The target is a DUF2513 domain-containing protein from Bacillaceae.

Target sequence: MKLNHDCVRALLLVVEDDTSGGYLFLRHLKAAPSLSAYSDDEILYTASKLREAGFVHAKPVRGSNKIMDMVISEITWEGHEFLDNIRDHKVWKATKEATSKVASTSITIVADVAKSYISKKLGLS

Starting minibinder: DYRKLAKIAMEILKILIKKNPDSKYYEVFKEILKLLKHIHEKNKNTPFTPEDEENITFLIDVLKDLIKKLKKEEKKQ

Backbone model:
Amino acid sequence: MKLNHDCVRALLLVVEDDTSGGYLFLRHLKAAPSLSAYSDDEILYTASKLREAGFVHAKPVRGSNKIMDMVISEITWEGHEFLDNIRDHKVWKATKEATSKVASTSITIVADVAKSYISKKLGLS
Amino acid sequence: DYRKLAKIAMEILKILIKKNPDSKYYEVFKEILKLLKHIHEKNKNTPFTPEDEENITFLIDVLKDLIKKLKKEEKKQ
């Protein structure tokens, strides 16, 4: 399955906005309007990639050779930094445009590009 | 015995859900119960896999954390 970077951003925003007690199950993620257009499998895949990148603390609930749920407990410090950089729509659009020119784009490369764009925009010269 | 542990956790969850309908943890309790029921029912005639045991352990750890938080919030009132 190909990683959808818009799903990555939307999922992080949903986790940040949650007030329900610190554990988000797939059912809670699916209830968010911003995630309603993504399938269960796409949401679970995105959560797993955010976990692998170290941007969220999450635990898979596995069964029958698949992930049945991905329970997200928090956004990490690195995840917050990434989200803060991509929250601005102009930064996000520029990041997606820059990373679309690369044949393979991981979350960590997307994060690095977003940080670089912000540094340039701040005129670090 | 993981089967007994899961059954006890499900009974505790049923009580918590009944007694705490207005808790911010209500929906989380229901999700934990749903997953434990699924694991228990799919394996009623077969031994739990190591994967099932890991899932049960994790869900019980979440339940313990939520009970601790619930107790702490009740003491403030």

None of these binders has been made or tested; all structures and effects on binding are computed.

What happens with p.Glu27Gln/p.Asn55Ile/p.Phe58Tyr/p.Lys69Trp? Binder Glu27 forms a salt bridge with target Arg27. Asn55 rests on target Val61 and hydrogen-bonds to the Arg62 backbone, Phe58 covers target Lys59, Val61 and Val71, and Lys69 grazes target Gly21 and Tyr23.

Prediction: Binding is much weaker. No reliable complex emerges, so no single change can be blamed, although isoleucine cannot make side-chain hydrogen bonds as asparagine can.

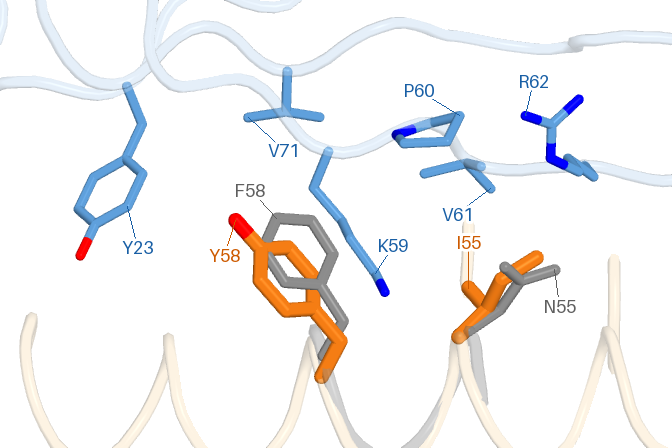
Changes p.Asn55Ile/p.Phe58Tyr, overlaid on the earlier pose near target Lys59, Val61 and Arg62, with old side chains gray, new ones orange and target residues blue. These views use one predicted model apiece and draw its polar contacts as dashes; the discussion ignores those that don't recur across predictions.

How does p.Glu51Asp fare? Glu51, in the binder's third helix, lies against target Arg62.

Prediction: Binding is stronger, and this design becomes the parent sequence. The shorter aspartate keeps the negative charge but only brushes target Arg62, so the contacts do not explain the gain.

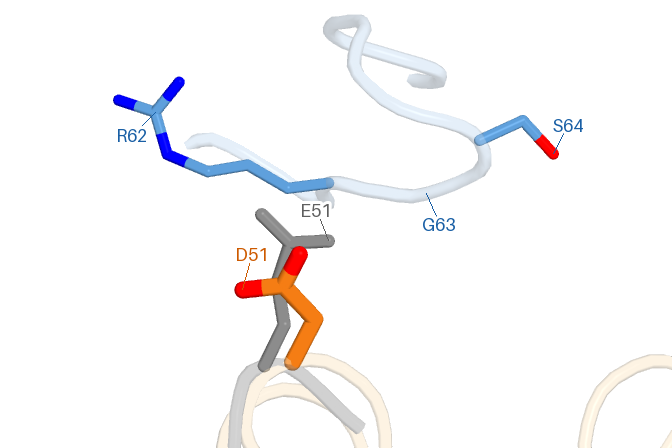
Change p.Glu51Asp beside target Arg62, Gly63 and Ser64.

What follows from p.Lys24Glu/p.Glu31Tyr/p.Asp51Ser/p.Asn55Glu? Binder Lys24, in a loop, skims target Thr19 and Ser20. Glu31 rests on target Phe25 and pairs with Arg27, close to the like-charged Asp69. Asp51 and Asn55 meet target Arg62.

Prediction: The set is severely damaging, leaving no dependable binding pose. Removing the acid that pairs with target Arg27 may contribute, but its effect is not isolated.

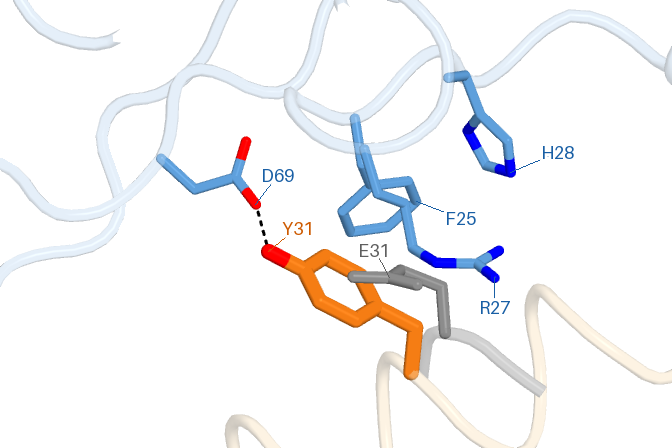
Change p.Glu31Tyr near target Phe25, Arg27 and Asp69.

Does p.Val28Ile alter binding? Val28, in the binder's second helix, lightly touches target Ser20, Tyr23, Phe25 and His28.

Prediction: It is tolerated, with no clear gain, and is not kept. The extra carbon reaches target Gly21, but all its contacts remain slight.

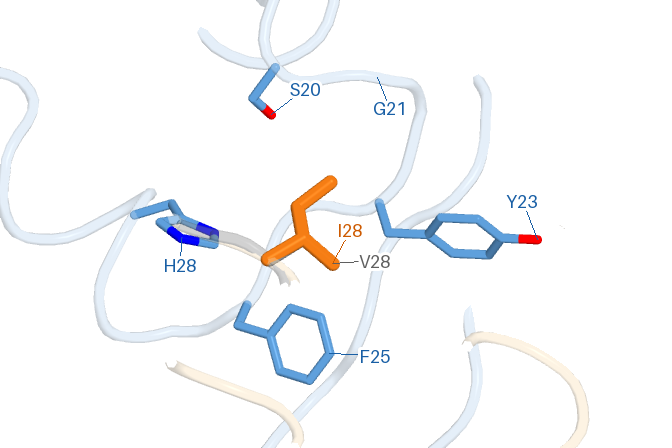
Change p.Val28Ile among target Gly21, Tyr23, Phe25 and His28.

What about p.Ala9Gly/p.Lys19Arg/p.Asn55Asp/p.Phe58Thr? Binder Ala9 and Lys19, in the first helix, make no lasting target contact. Asn55 and Phe58 lie along the target strand carrying Lys59, Val61 and Arg62.

Prediction: Binding is weaker. Asp55 adds a hydrogen bond to the target Gly63 backbone, but Thr58 retains only target Lys59. Binder Glu27 replaces Glu31 as the partner of target Arg27, and binder Glu54 loses its salt bridge to target Lys59. These shifts could matter, as could glycine's tendency to loosen a helix.

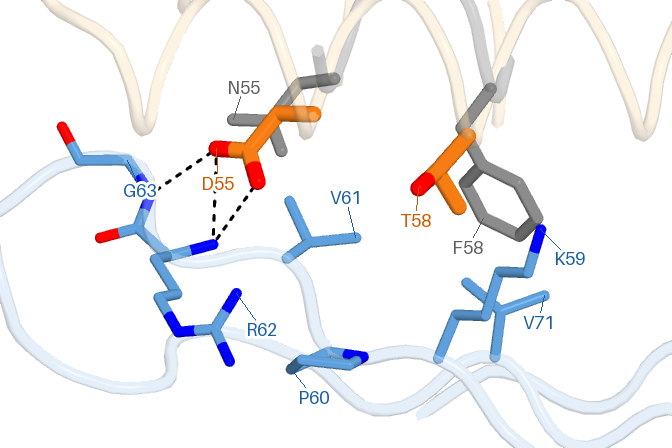
Changes p.Asn55Asp/p.Phe58Thr along target Lys59, Val61, Arg62 and Gly63.

What is the effect of p.Val28Ile/p.Leu66Thr? Binder Val28 grazes target Tyr23 and its neighbors, while Leu66 presses against that ring from the third helix.

Prediction: The pair is advantageous and enters the parent sequence. Ile28 now sits firmly on target Gly21 and Tyr23, which Thr66 hardly reaches. Binder Glu27 gains target His28, while Leu59 leaves target Phe25. Since Ile28 alone was neutral, the gain needs Thr66, whose smaller size may let the isoleucine settle in.

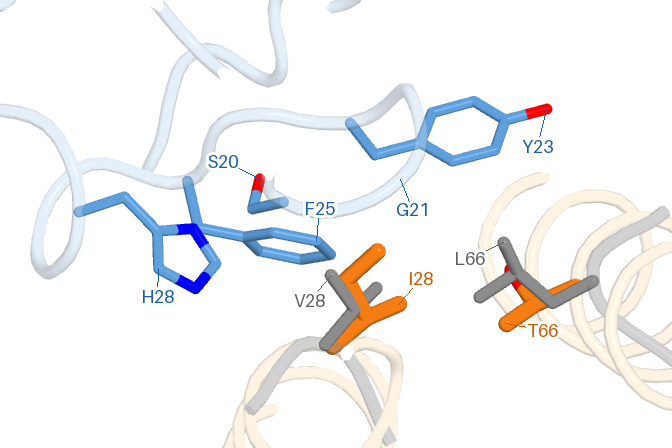
Changes p.Val28Ile/p.Leu66Thr around target Gly21, Tyr23 and Phe25.

How does the binder respond to p.Leu5Ala/p.Glu27Ile/p.Leu35His/p.Lys69Arg? Its Leu5 has no steady target contact. Glu27 pairs with target Arg27 and touches His28, Leu35 rests on target Phe25 and Val61, and Lys69 hydrogen-bonds to the target Gly21 backbone.

Prediction: Binding is stronger, and all four changes join the parent sequence. Ile27 lies against target Arg27 and His28, and Arg69 preserves the backbone bond. His35 keeps leucine's partners and adds a hydrogen bond to target Asp69, plausibly suiting a spot where nonpolar surface meets a charge. Binder Ile28 gains target Phe25, while His38 and Phe58 lose target Met68 and Val61, respectively. Credit cannot be divided among the changes.

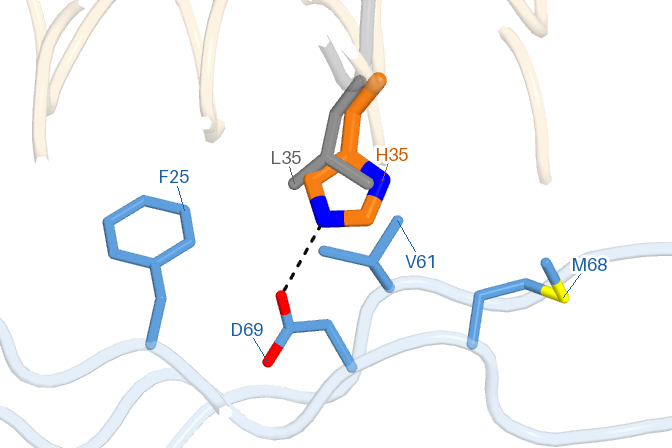
Change p.Leu35His beside target Phe25, Val61 and Asp69.

What comes of p.Ile8Glu/p.Asn55Ser/p.Phe58Thr/p.Thr66Ser? Binder Ile8 makes no regular target contact. Asn55 meets target Val61 and the Arg62 backbone, Phe58 covers target Lys59 and Val71, and Thr66 skims target Tyr23.

Prediction: Binding is essentially unchanged, and the parent sequence stays. Ser55 reproduces asparagine's contacts, suggesting that a small polar group suffices. Thr58 gives up target Val71 and the Glu54 salt bridge disappears, but binder Leu59 and Val62 gain target Val61 and Phe25, respectively, perhaps compensating.

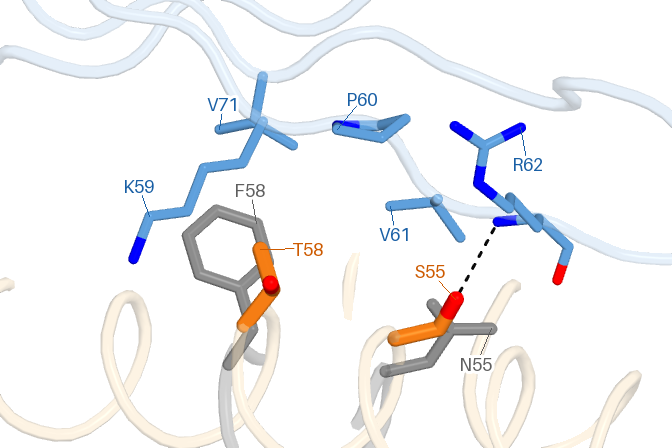
Changes p.Asn55Ser/p.Phe58Thr near target Lys59, Val61, Arg62 and Val71.

Does p.Pro50Lys/p.Phe58Thr make a difference? Binder Pro50 has no lasting target partner, whereas Phe58 spans target Lys59 and Val71.

Prediction: The pair is tolerated but not adopted. Thr58 touches only target Lys59, binder Ile28 leaves target Phe25, and the Glu54 salt bridge goes again. Neither that bridge nor the ring at binder position 58 appears essential here.

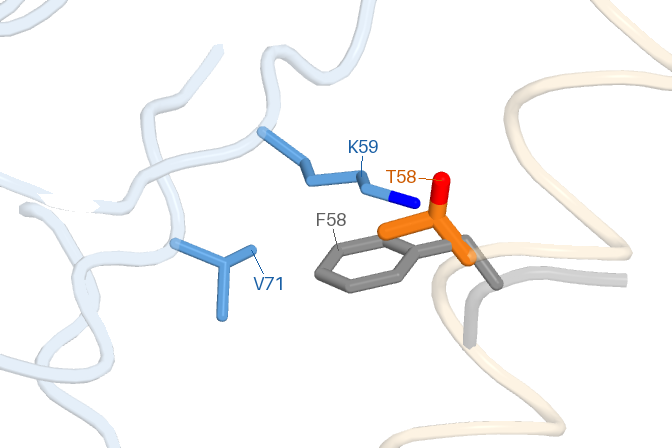
Change p.Phe58Thr next to target Lys59 and Val71.

What does p.Lys42Tyr/p.Glu54Asn/p.Val62Tyr/p.Asp65Val do? Binder Lys42 brushes target Gly63 and Ser64, and Glu54 pairs with target Lys59. Val62 and Asp65 both lie against target Tyr23, Asp65 also hydrogen-bonding to it.

Prediction: Binding is far weaker. Tyr42 rests on target Ser64 and Asn54 hydrogen-bonds to target Lys59, but Val65 loses contact. Tyr62 reaches target Tyr23, including its backbone, and Phe25, while binder Ile28 loses both rings and Tyr25 leaves target Gly21. The bulky tyrosine may displace the second helix, and losing Asp65's hydrogen bond may add to the cost.

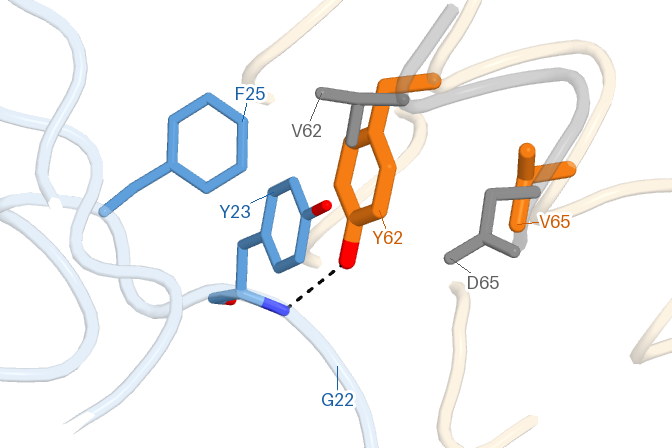
Changes p.Val62Tyr/p.Asp65Val near target Gly22, Tyr23 and Phe25.

How does p.Lys24Arg/p.Tyr25Ile/p.Ile28Leu/p.Phe58Val compare? Binder Lys24 touches target Ser20 and Gly21, Tyr25 also touches Gly21, and Ile28 contacts target Gly21, Tyr23 and Phe25. Phe58 covers target Lys59 and Val71.

Prediction: Binding stays about level, so the parent sequence stands. Arg24 forms a salt bridge with target Asp18 and hydrogen bonds involving Ser20, Tyr23 and His28. However, Ile25 loses contact, Leu28 keeps only target Tyr23, Val58 keeps only target Lys59, and the Glu54 salt bridge lapses. Gains and losses may cancel.

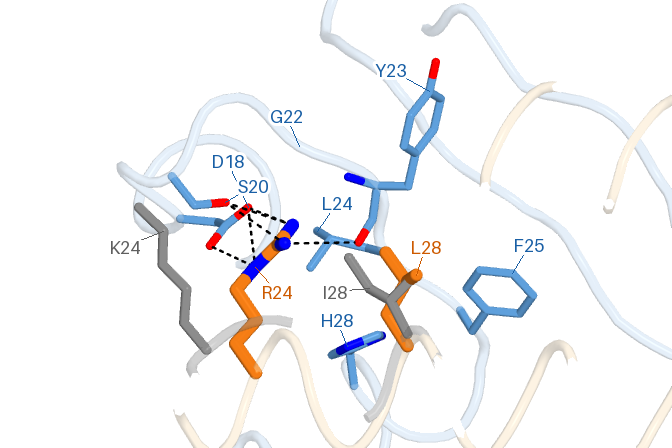
Changes p.Lys24Arg/p.Ile28Leu among target Asp18, Ser20, Tyr23 and His28.

What results from p.Tyr25Gln/p.Ile28Gln/p.Asn55Asp/p.Thr66Tyr? Binder Tyr25 and Ile28 rest on target Gly21, with Ile28 also against Tyr23 and Phe25. Asn55 bonds to the target Arg62 backbone, and Thr66 grazes target Tyr23.

Prediction: The combination is strongly damaging. Yet Gln25 hydrogen-bonds to target Ser20, Gln28 to target Ser20, Tyr23 and His28, and Tyr66 to the target Tyr23 backbone. Binder Asp55 and Glu54 both form salt bridges with target Arg62. The contacts alone do not explain the loss; burying polar glutamine beside aromatic rings may cost more than its bonds repay.

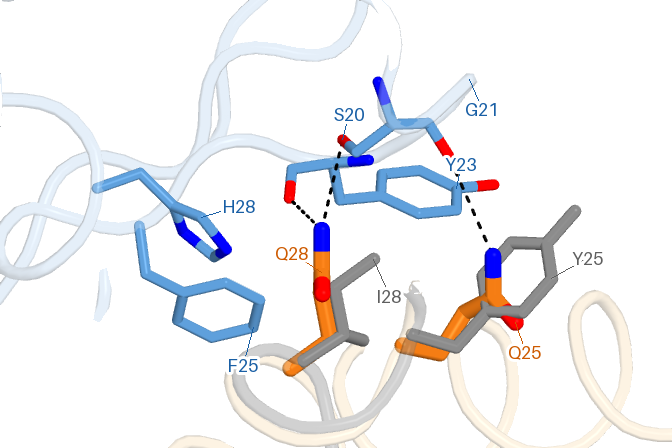
Changes p.Tyr25Gln/p.Ile28Gln near target Ser20, Tyr23, Phe25 and His28.

What happens to binding with p.Lys24Arg/p.Glu54Ser? Binder Lys24 lies on target Ser20 and Gly21, and Glu54 forms a salt bridge with target Lys59.

Prediction: It hardly moves, and neither change is kept. Arg24 now touches only target Ser20, so its earlier network seems to depend on context. Ser54 scarcely reaches target Lys59, again suggesting that this salt bridge is dispensable.

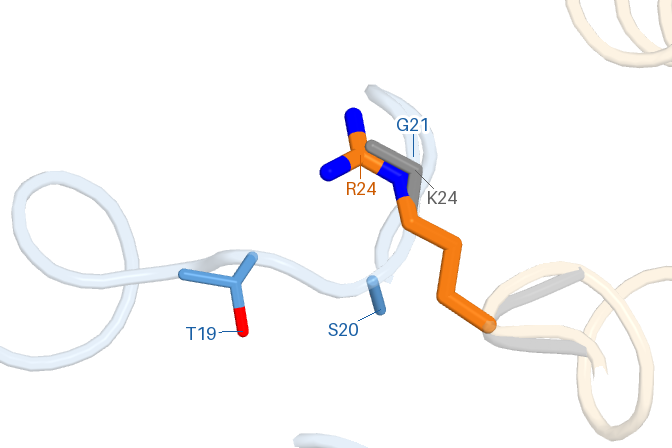
Change p.Lys24Arg beside target Thr19, Ser20 and Gly21.

How does p.Ile27Asn/p.His35Asn turn out? Binder Ile27 lies against target Arg27 and His28. His35 contacts target Phe25 and Val61 and hydrogen-bonds to Asp69.

Prediction: Binding is much weaker. Both asparagines make only glancing contacts, and the bond to target Asp69 disappears. Binder Ile28 loses target Tyr23, and both Ile28 and Ile32 leave target Phe25. These small polar replacements probably offer too little surface to seat the second helix.

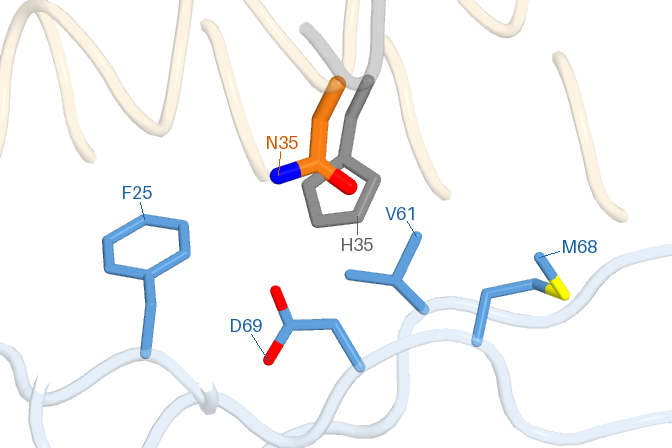
Change p.His35Asn near target Phe25, Val61 and Asp69.

And what of p.Ile27Trp/p.His35Lys? Again, binder Ile27 starts against target Arg27 and His28, and His35 against target Phe25, Val61 and Asp69.

Prediction: This pair is damaging. Both replacements keep those partners, Lys35 forms a salt bridge with target Asp69, and binder Phe58 regains target Val61. However, binder Ile28 and Ile32 leave target Phe25. The bulkier or longer side chains may hold the helix away from that ring, though neither change is tested alone.

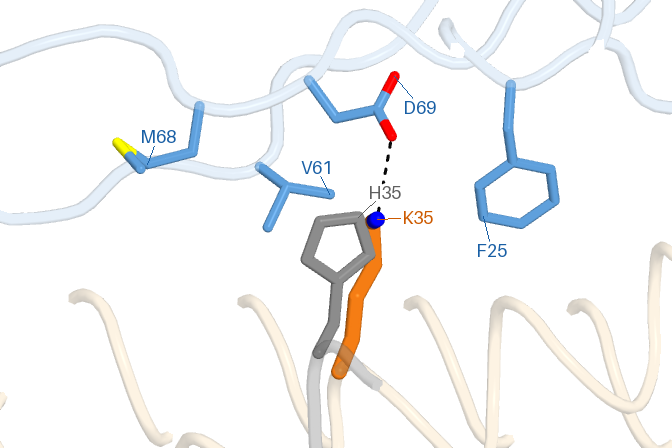
Change p.His35Lys beside target Phe25, Val61 and Asp69.

What is the outcome of p.Lys30Met/p.Glu31Pro? Binder Lys30 sits near the like-charged target Arg27. Glu31 pairs with that arginine and rests on target Phe25.

Prediction: Binding is far weaker. Met30 removes the charge repulsion, and Pro31 still touches target Phe25 and Arg27, but the salt bridge is gone. Binder Tyr25, Ile27 and Ile28 also lose contacts. Proline lacks the backbone hydrogen that a helix needs, so distortion is a likely cause.

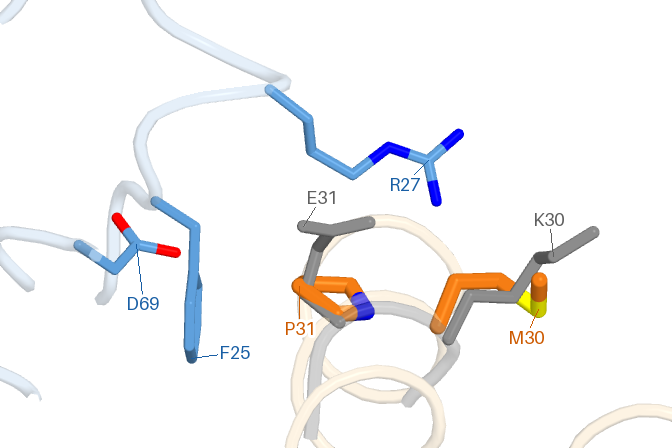
Changes p.Lys30Met/p.Glu31Pro near target Phe25, Arg27 and Asp69.

The best design carries p.Leu5Ala/p.Glu27Ile/p.Val28Ile/p.Leu35His/p.Glu51Asp/p.Leu66Thr/p.Lys69Arg. Its predicted binding is much stronger than that of the starting design, and its interface is modelled with confidence.

Final sequence: DYRKAAKIAMEILKILIKKNPDSKYYIIFKEILKHLKHIHEKNKNTPFTPDDEENITFLIDVLKDTIKRLKKEEKKQ

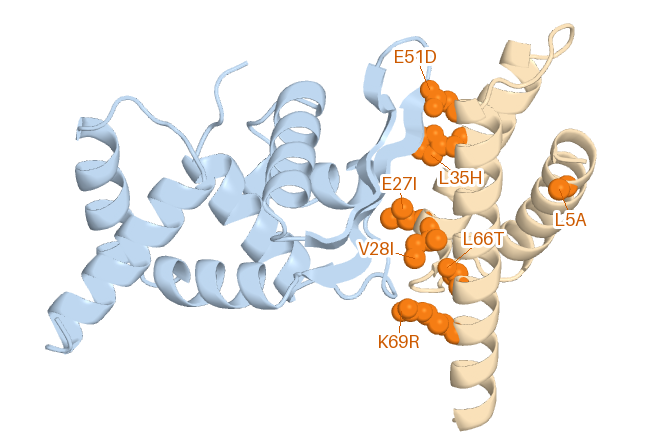
The final complex, with the target pale blue, the binder pale orange and side chains differing from the start as orange spheres.

The predictions favor compact nonpolar side chains around target Tyr23 and Phe25, supplied by binder Ile28, Ile32, Leu59 and Val62, with a small residue at position 66. They also favor binder Ile27 against target Arg27 and His28, and His35 reaching from target Phe25 to Asp69.

The favored polar contacts join binder Glu31 to target Arg27, Asp65 to target Tyr23, Arg69 to the target Gly21 backbone, and Asn55 or Ser55 to the target Arg62 backbone. Aspartate is preferred to glutamate at binder position 51, while positions 24, 54 and 58 allow some variation.

Judging from designs with several changes, the predictions disfavor proline within the second helix, tyrosine at binder position 62 or 66, glutamine at 28, and asparagine or oversized replacements at 27 and 35. Extra hydrogen bonds and salt bridges do not by themselves strengthen predicted binding.